User: A loop glycine, touched by both antibody chains, sits in this site on an IclR helix-turn-helix domain-containing protein from Actinomadura.

The target is: MASEKQSMVRSLQRGLQLMNAVGEQGPVHAKQLARHTGVPLATVYHLLRTLLHDRYVVRLGDGSYVLGPALHAAHGGSTRYAVAAMDAKRCEI

The starting Fv is: VH: EVQLVESGGGLVQPDGSLRLSCAVSGYSISDSPPLNWIRQAPGKGLEWVASVFKDDEKFYNPSVKGRITISRDDSKNTFYLQMNSLRAEDTAVYYCARPGGKDFYKGLGVWGQGTLVTVSS VL: DIQLTQSPSSLSASVGDRVTITCRASQSLLYRGKNYLNWYQQKPGKAPKLLIYAASSLQSGVPSRFSGSGSGTDFTLTISSLQPEDFATYYCQQNLLLPLTFGQGTKVEIK

Modelled complex:
């Protein structure tokens, strides 16, 4: 139990938590993400920089965040998953 | 009536600094939709420079990152664009602009008249 | 970054002509049922003026001879009957993603 938690990489766990929050709450601003996740705002911006670089999130023209196209690419463009993601249109940005 | 008035343009030497102002009337900037800075080099097209959004969140064009900073003074109802380490390619008319309402999808419905910045030795 | 390419770069037309200008985006501008593509008119020495937002919605105070169409990556601005005051440069602009980007412009000259 404790040894499994010691093997997790905290920054990765927080990054995944952030991606889940963006998917659930999007379009969402960084301060809202910090409130929702409990991750400090400075850390949210650091994680968003990485997620933006690799296109797991994108920044809309109003400064809010949504899920980016890297998730669609990770699914290999499956038609089954693409239909579900296309309803939200988050993966095509 | 909502109005935006830019000022502070002029002639400046390379590597110099200049502060532009966008004076706002017709609404309080503390309640406002985002404010954008757009520039246009002589004879060229339009280029987005920077935006400030609610809660003072700011974003910059990579071409100007590190040299340009947006700030605001709510008591003067004014936004500022601080420009440092100026280069010849920064020569342009600088506009402030915003959406006409709170709906982001509506484009930039309100513009100032522009202020000219010339960077030359 | 989303690149916008306008066509043509310039055109000449007579008063009364129908004028069309196209804008192509490097990726789709359709998001949750809206196309994040705007059109501006700019006359020499003046600030740009918003004509069309969300691809096809006419801005308040803009004459009805202006219209916008298209979806996704391909958009068109149409002036149904060109007037002398329509001499200007026209820009498309996307506001879906930061950085905000503009087309290179289309100069419309009246013969």

How do they meet?

Expert: That glycine is target G61. The light chain (LC) makes backbone hydrogen bonds from L96 to target G61 and from L98 to target R59, while the heavy chain (HC) rests F53, F59 and F104 around the loop. All structures and binding outcomes here are predictions, with no measurements behind them. Numbering runs sequentially along each chain.

User: What does HC F53D + LC L30I do?

Expert: It is predicted to bind far better and becomes the current lead. HC F53 lies against target D62 and G63, whereas aspartate hydrogen-bonds to target H29, and HC P34 now meets target D62. LC I30 only grazes target C91. The polar contact plausibly helps, but neither replacement is isolated.

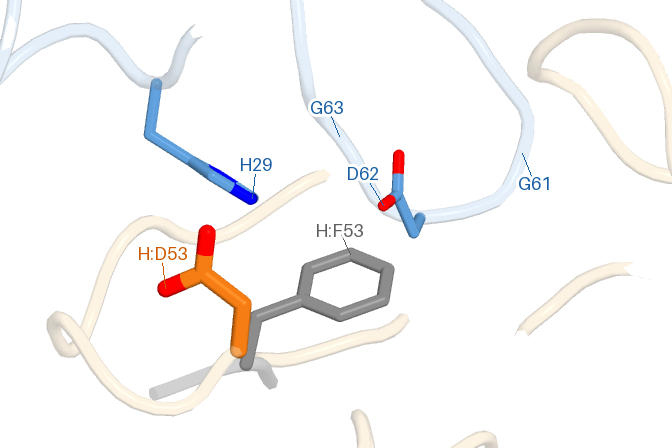
HC F53D, old side chain gray and new orange, with target H29, D62 and G63 in blue. Dashes in these pictures mark polar contacts in a single prediction; the text goes by what most predictions agree on, which may be fewer bonds.

User: And LC I30P + LC L98F?

Expert: Predicted binding is far worse, with no reliable pose. LC L98 fits against target R59 and G61, where a ring may disturb the backbone pairing. Proline could also distort its own loop.

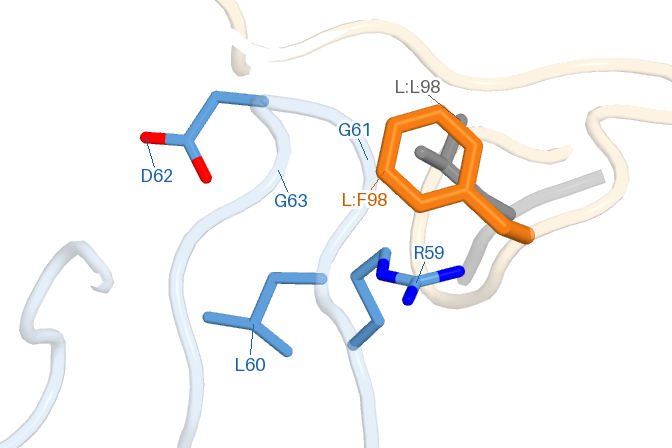
LC L98F overlaid on the earlier pose, near target R59 and G61.

User: What about HC F59W + LC Q27K?

Expert: This candidate is predicted to bind far worse and cannot be placed confidently. Tryptophan may overfill the space HC F59 occupies against target R59 and G63. LC Q27 has no consistent contact to lose.

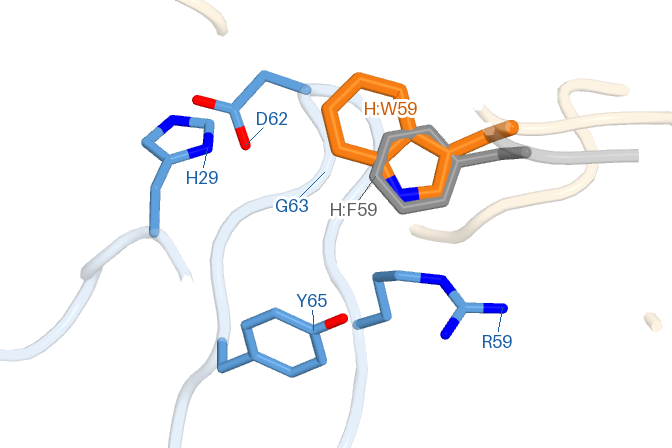
HC F59W beside target R59, G63 and Y65.

User: How does LC L96M + LC L98W fare?

Expert: Far worse binding is predicted, and the pose is uncertain. Both leucines hydrogen-bond through their backbones, yet their side chains may help position the loop for that pairing.

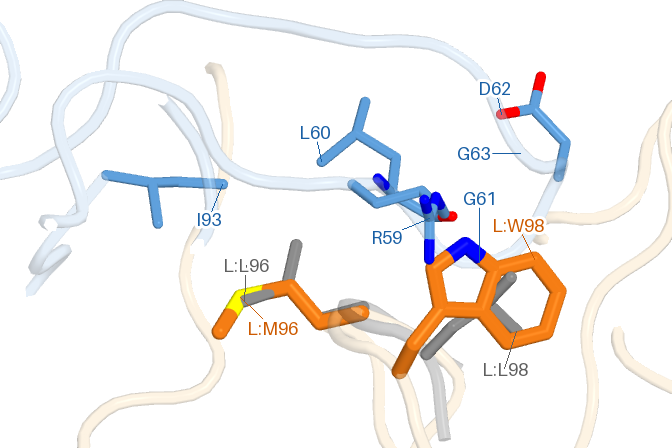
LC L96M + LC L98W on the earlier pose, with target R59 and G61.

User: And HC K54I + LC I30L?

Expert: It is predicted to bind far worse, without a dependable pose. HC K54 merely brushes target H29, as LC I30 does target C91, so the contacts do not explain the drop.

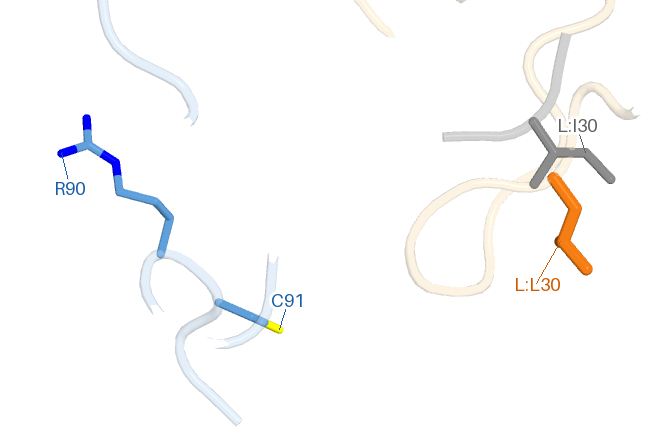
LC I30L near target R90 and C91.

User: What comes of HC F59L + HC F104L + LC L97Y?

Expert: The prediction is far worse binding, with no settled placement. The HC loses rings covering target R59 through G63, while tyrosine adds bulk where LC L97 meets hydrophobic target V58 and L60. Any of these could be responsible.

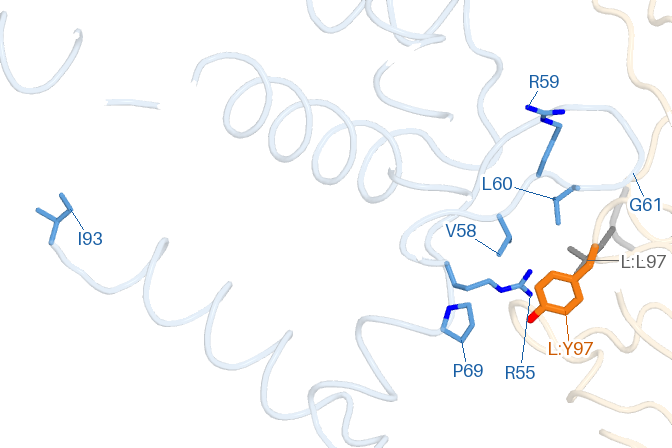
LC L97Y beside target V58 and L60.

User: How about LC L96D + LC L98D?

Expert: This pair is predicted to bind far worse, leaving the pose unresolved. Although target R59 is positive, partly burying carboxylates beside the paired backbones probably costs more than that attraction repays.

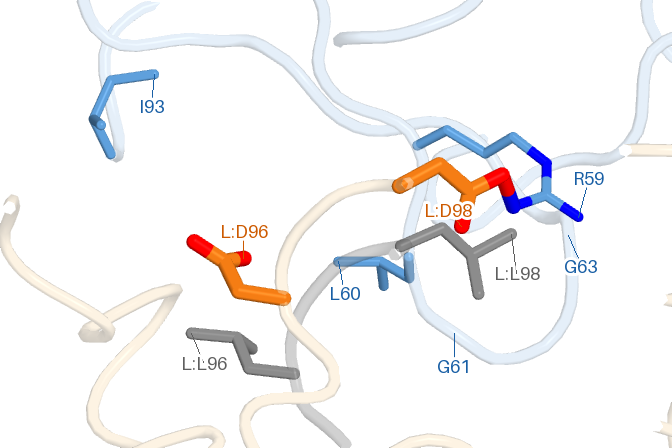
LC L96D + LC L98D near target R59, L60 and G61.

User: And HC D53E + HC F59Y + LC L98Y?

Expert: Binding is expected to be far worse, and no trustworthy pose emerges. Glutamate may overreach target H29, while the tyrosines bring bulk and hydroxyls into the packing around target R59. Their effects cannot be separated.

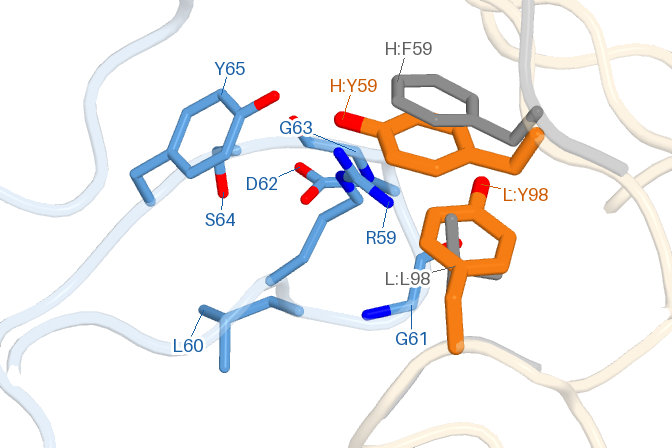
HC F59Y + LC L98Y on the earlier pose, with target R59, G61 and G63.

User: What does HC F104Y + LC R32S do?

Expert: It is predicted to bind worse. HC Y104 stays against target G61 and D62 and gains a hydrogen bond to the G61 backbone, but leaves target L60. The short LC serine loses arginine's hydrogen bond to the target G26 backbone. The losses seem to outweigh the gain.

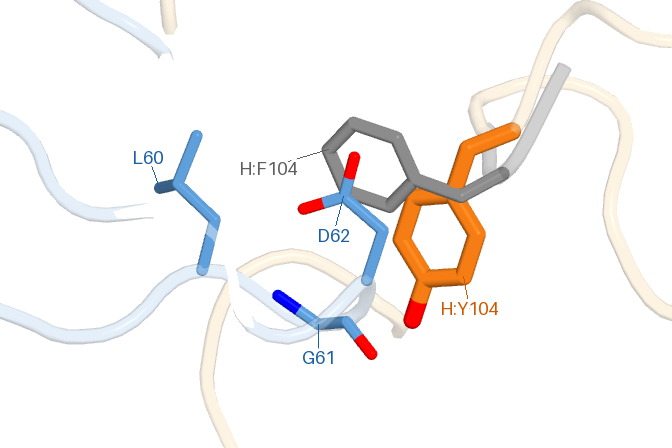
HC F104Y beside target L60, G61 and D62.

User: And LC N95Y + LC L100F?

Expert: Modelled binding is far worse, with no clear pose. Both original residues only skim target G61, so aromatic rings may crowd the space that receives the loop.

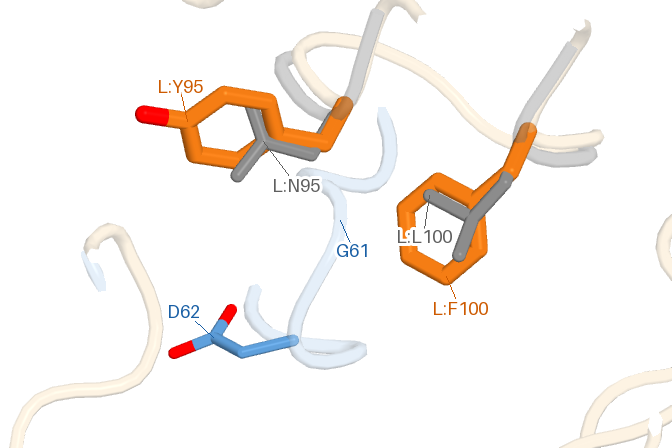
LC N95Y + LC L100F on the earlier pose, near target G61 and D62.

User: What about HC D55T + HC E57D + HC G100P?

Expert: This candidate is predicted to bind better and becomes the current lead. HC T55 keeps the backbone hydrogen bond to target K31, while its packing moves from K31 to target H29. The shorter HC D57 still lies against target Y45, hydrogen-bonds to it instead of target Y65, and gains a salt bridge with target K31. HC P100 makes no lasting contact but might stiffen its loop. The charge pairing is a plausible contributor, though not isolated.

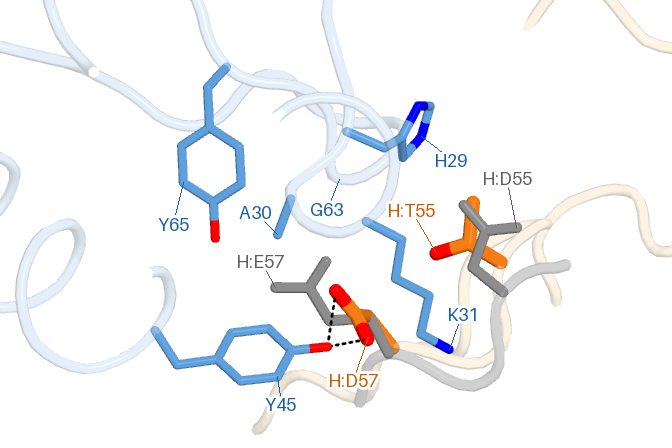
HC D55T + HC E57D with target H29, K31, Y45 and Y65.

User: How does HC K54S + HC F59L fare?

Expert: It is predicted to bind far worse. Serine gives up lysine's packing against target H29. Leucine still meets target R59 and G63, but the antibody shifts: HC T55 leaves target H29, and HC D57 switches its salt bridge from target K31 to target R59. The smaller side chains may hold this loop in place less well.

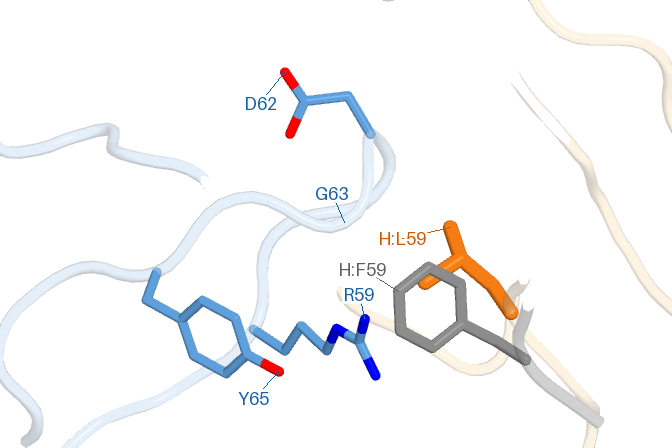
HC F59L beside target R59 and G63.

User: And LC Y31M + LC R32L?

Expert: Far worse binding is predicted. LC Y31 spans target P27, L60, V66 and I93, whereas the narrower methionine reaches only L60. Leucine's side chain cannot hydrogen-bond to target G26, and HC F104 also loses target L60.

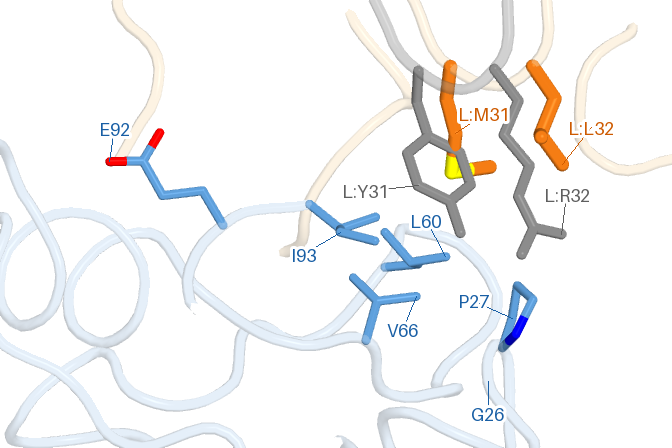
LC Y31M + LC R32L near target G26, P27, L60 and V66.

User: What comes of HC D57Y + LC R32L?

Expert: Computed binding is far worse, and the pose is in doubt. The likely cost is losing both the charge that pairs with target K31 and the hydrogen-bond donor to target G26.

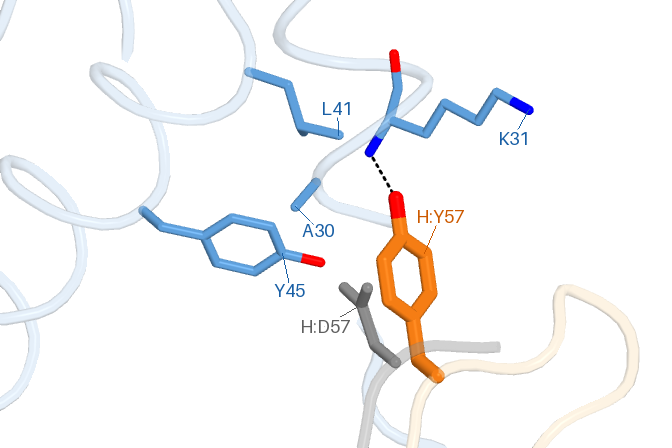
HC D57Y beside target K31 and Y45.

User: How about HC F104E + LC L100F?

Expert: It is predicted to bind far worse, with no convincing placement. Glutamate replaces a ring lying across target L60, G61 and D62, and may be repelled by that aspartate. LC L100F could also crowd target G61.

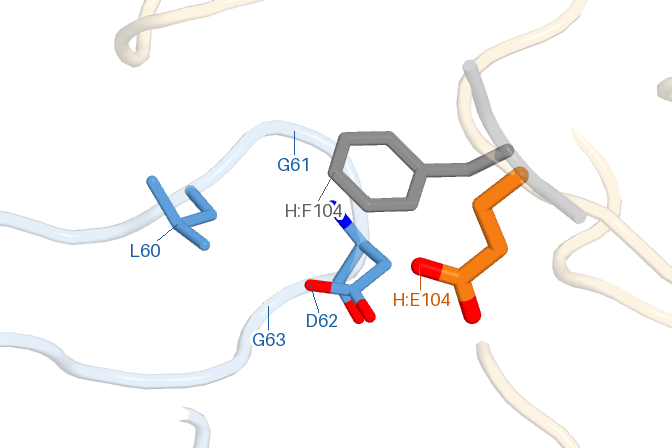
HC F104E on the earlier pose, with target L60, G61 and D62.

User: And HC D53M + HC K54L + LC L97V?

Expert: The candidate is predicted to bind far worse. Both HC positions leave target H29, with methionine moving to target D62. The shorter LC valine keeps target V58 but misses L60. HC D57 also loses its salt bridge and its packing with target Y45, and LC Y31 loses target P27, suggesting a wider loosening.

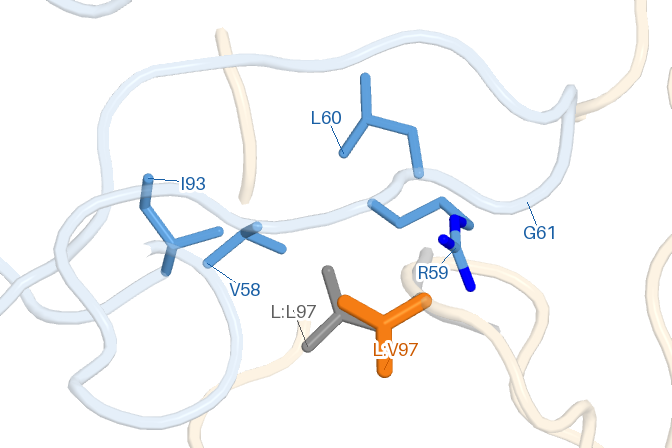
LC L97V near target V58 and L60.

User: What does HC P34I + HC K54V do?

Expert: It is predicted to bind better and becomes the current lead. Isoleucine rests against target D62 as proline does, while valine touches target H29 more lightly than lysine. These contacts do not explain the gain; loop shape may matter.

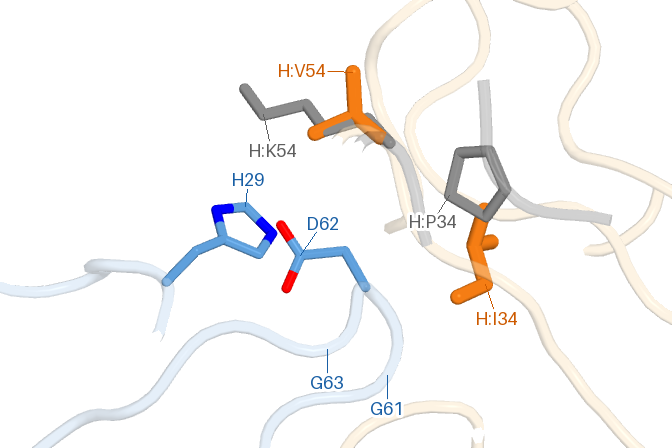
HC P34I + HC K54V with target H29 and D62.

User: Which design is best overall?

Expert: The current lead, which carries HC P34I + HC F53D + HC K54V + HC D55T + HC E57D + HC G100P + LC L30I. It is predicted to bind far better than the start, with a confidently modelled interface.

Its sequence is: VH: EVQLVESGGGLVQPDGSLRLSCAVSGYSISDSPILNWIRQAPGKGLEWVASVDVTDDKFYNPSVKGRITISRDDSKNTFYLQMNSLRAEDTAVYYCARPPGKDFYKGLGVWGQGTLVTVSS VL: DIQLTQSPSSLSASVGDRVTITCRASQSLIYRGKNYLNWYQQKPGKAPKLLIYAASSLQSGVPSRFSGSGSGTDFTLTISSLQPEDFATYYCQQNLLLPLTFGQGTKVEIK

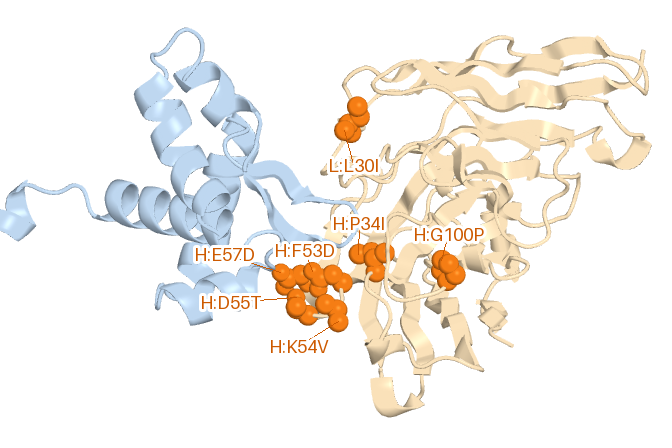
The final complex, target pale blue and binder pale orange, with side chains that differ from the start as orange spheres.

User: What does this target want from a binder?

Expert: The predictions favor closely fitted hydrophobic side chains around target V58 through G63: phenylalanines at HC 59 and 104, and leucines at LC 96 to 98, whose backbone pairs with target R59 and G61. Alongside, they favor a broad aromatic at LC 31 over target L60 and V66, and arginine at LC 32 reaching the target G26 backbone.

Around target H29, K31 and Y45, they favor short polar residues: HC D53, T55 and the salt-bridging D57. Branched HC I34 and V54 are favored as a pair.

They disfavor rings or acids in place of those LC leucines, added bulk at LC 95 and 100, swapping either HC phenylalanine, and abandoning the target H29 and K31 contacts. Because every candidate combines replacements, these preferences for single positions remain inferences.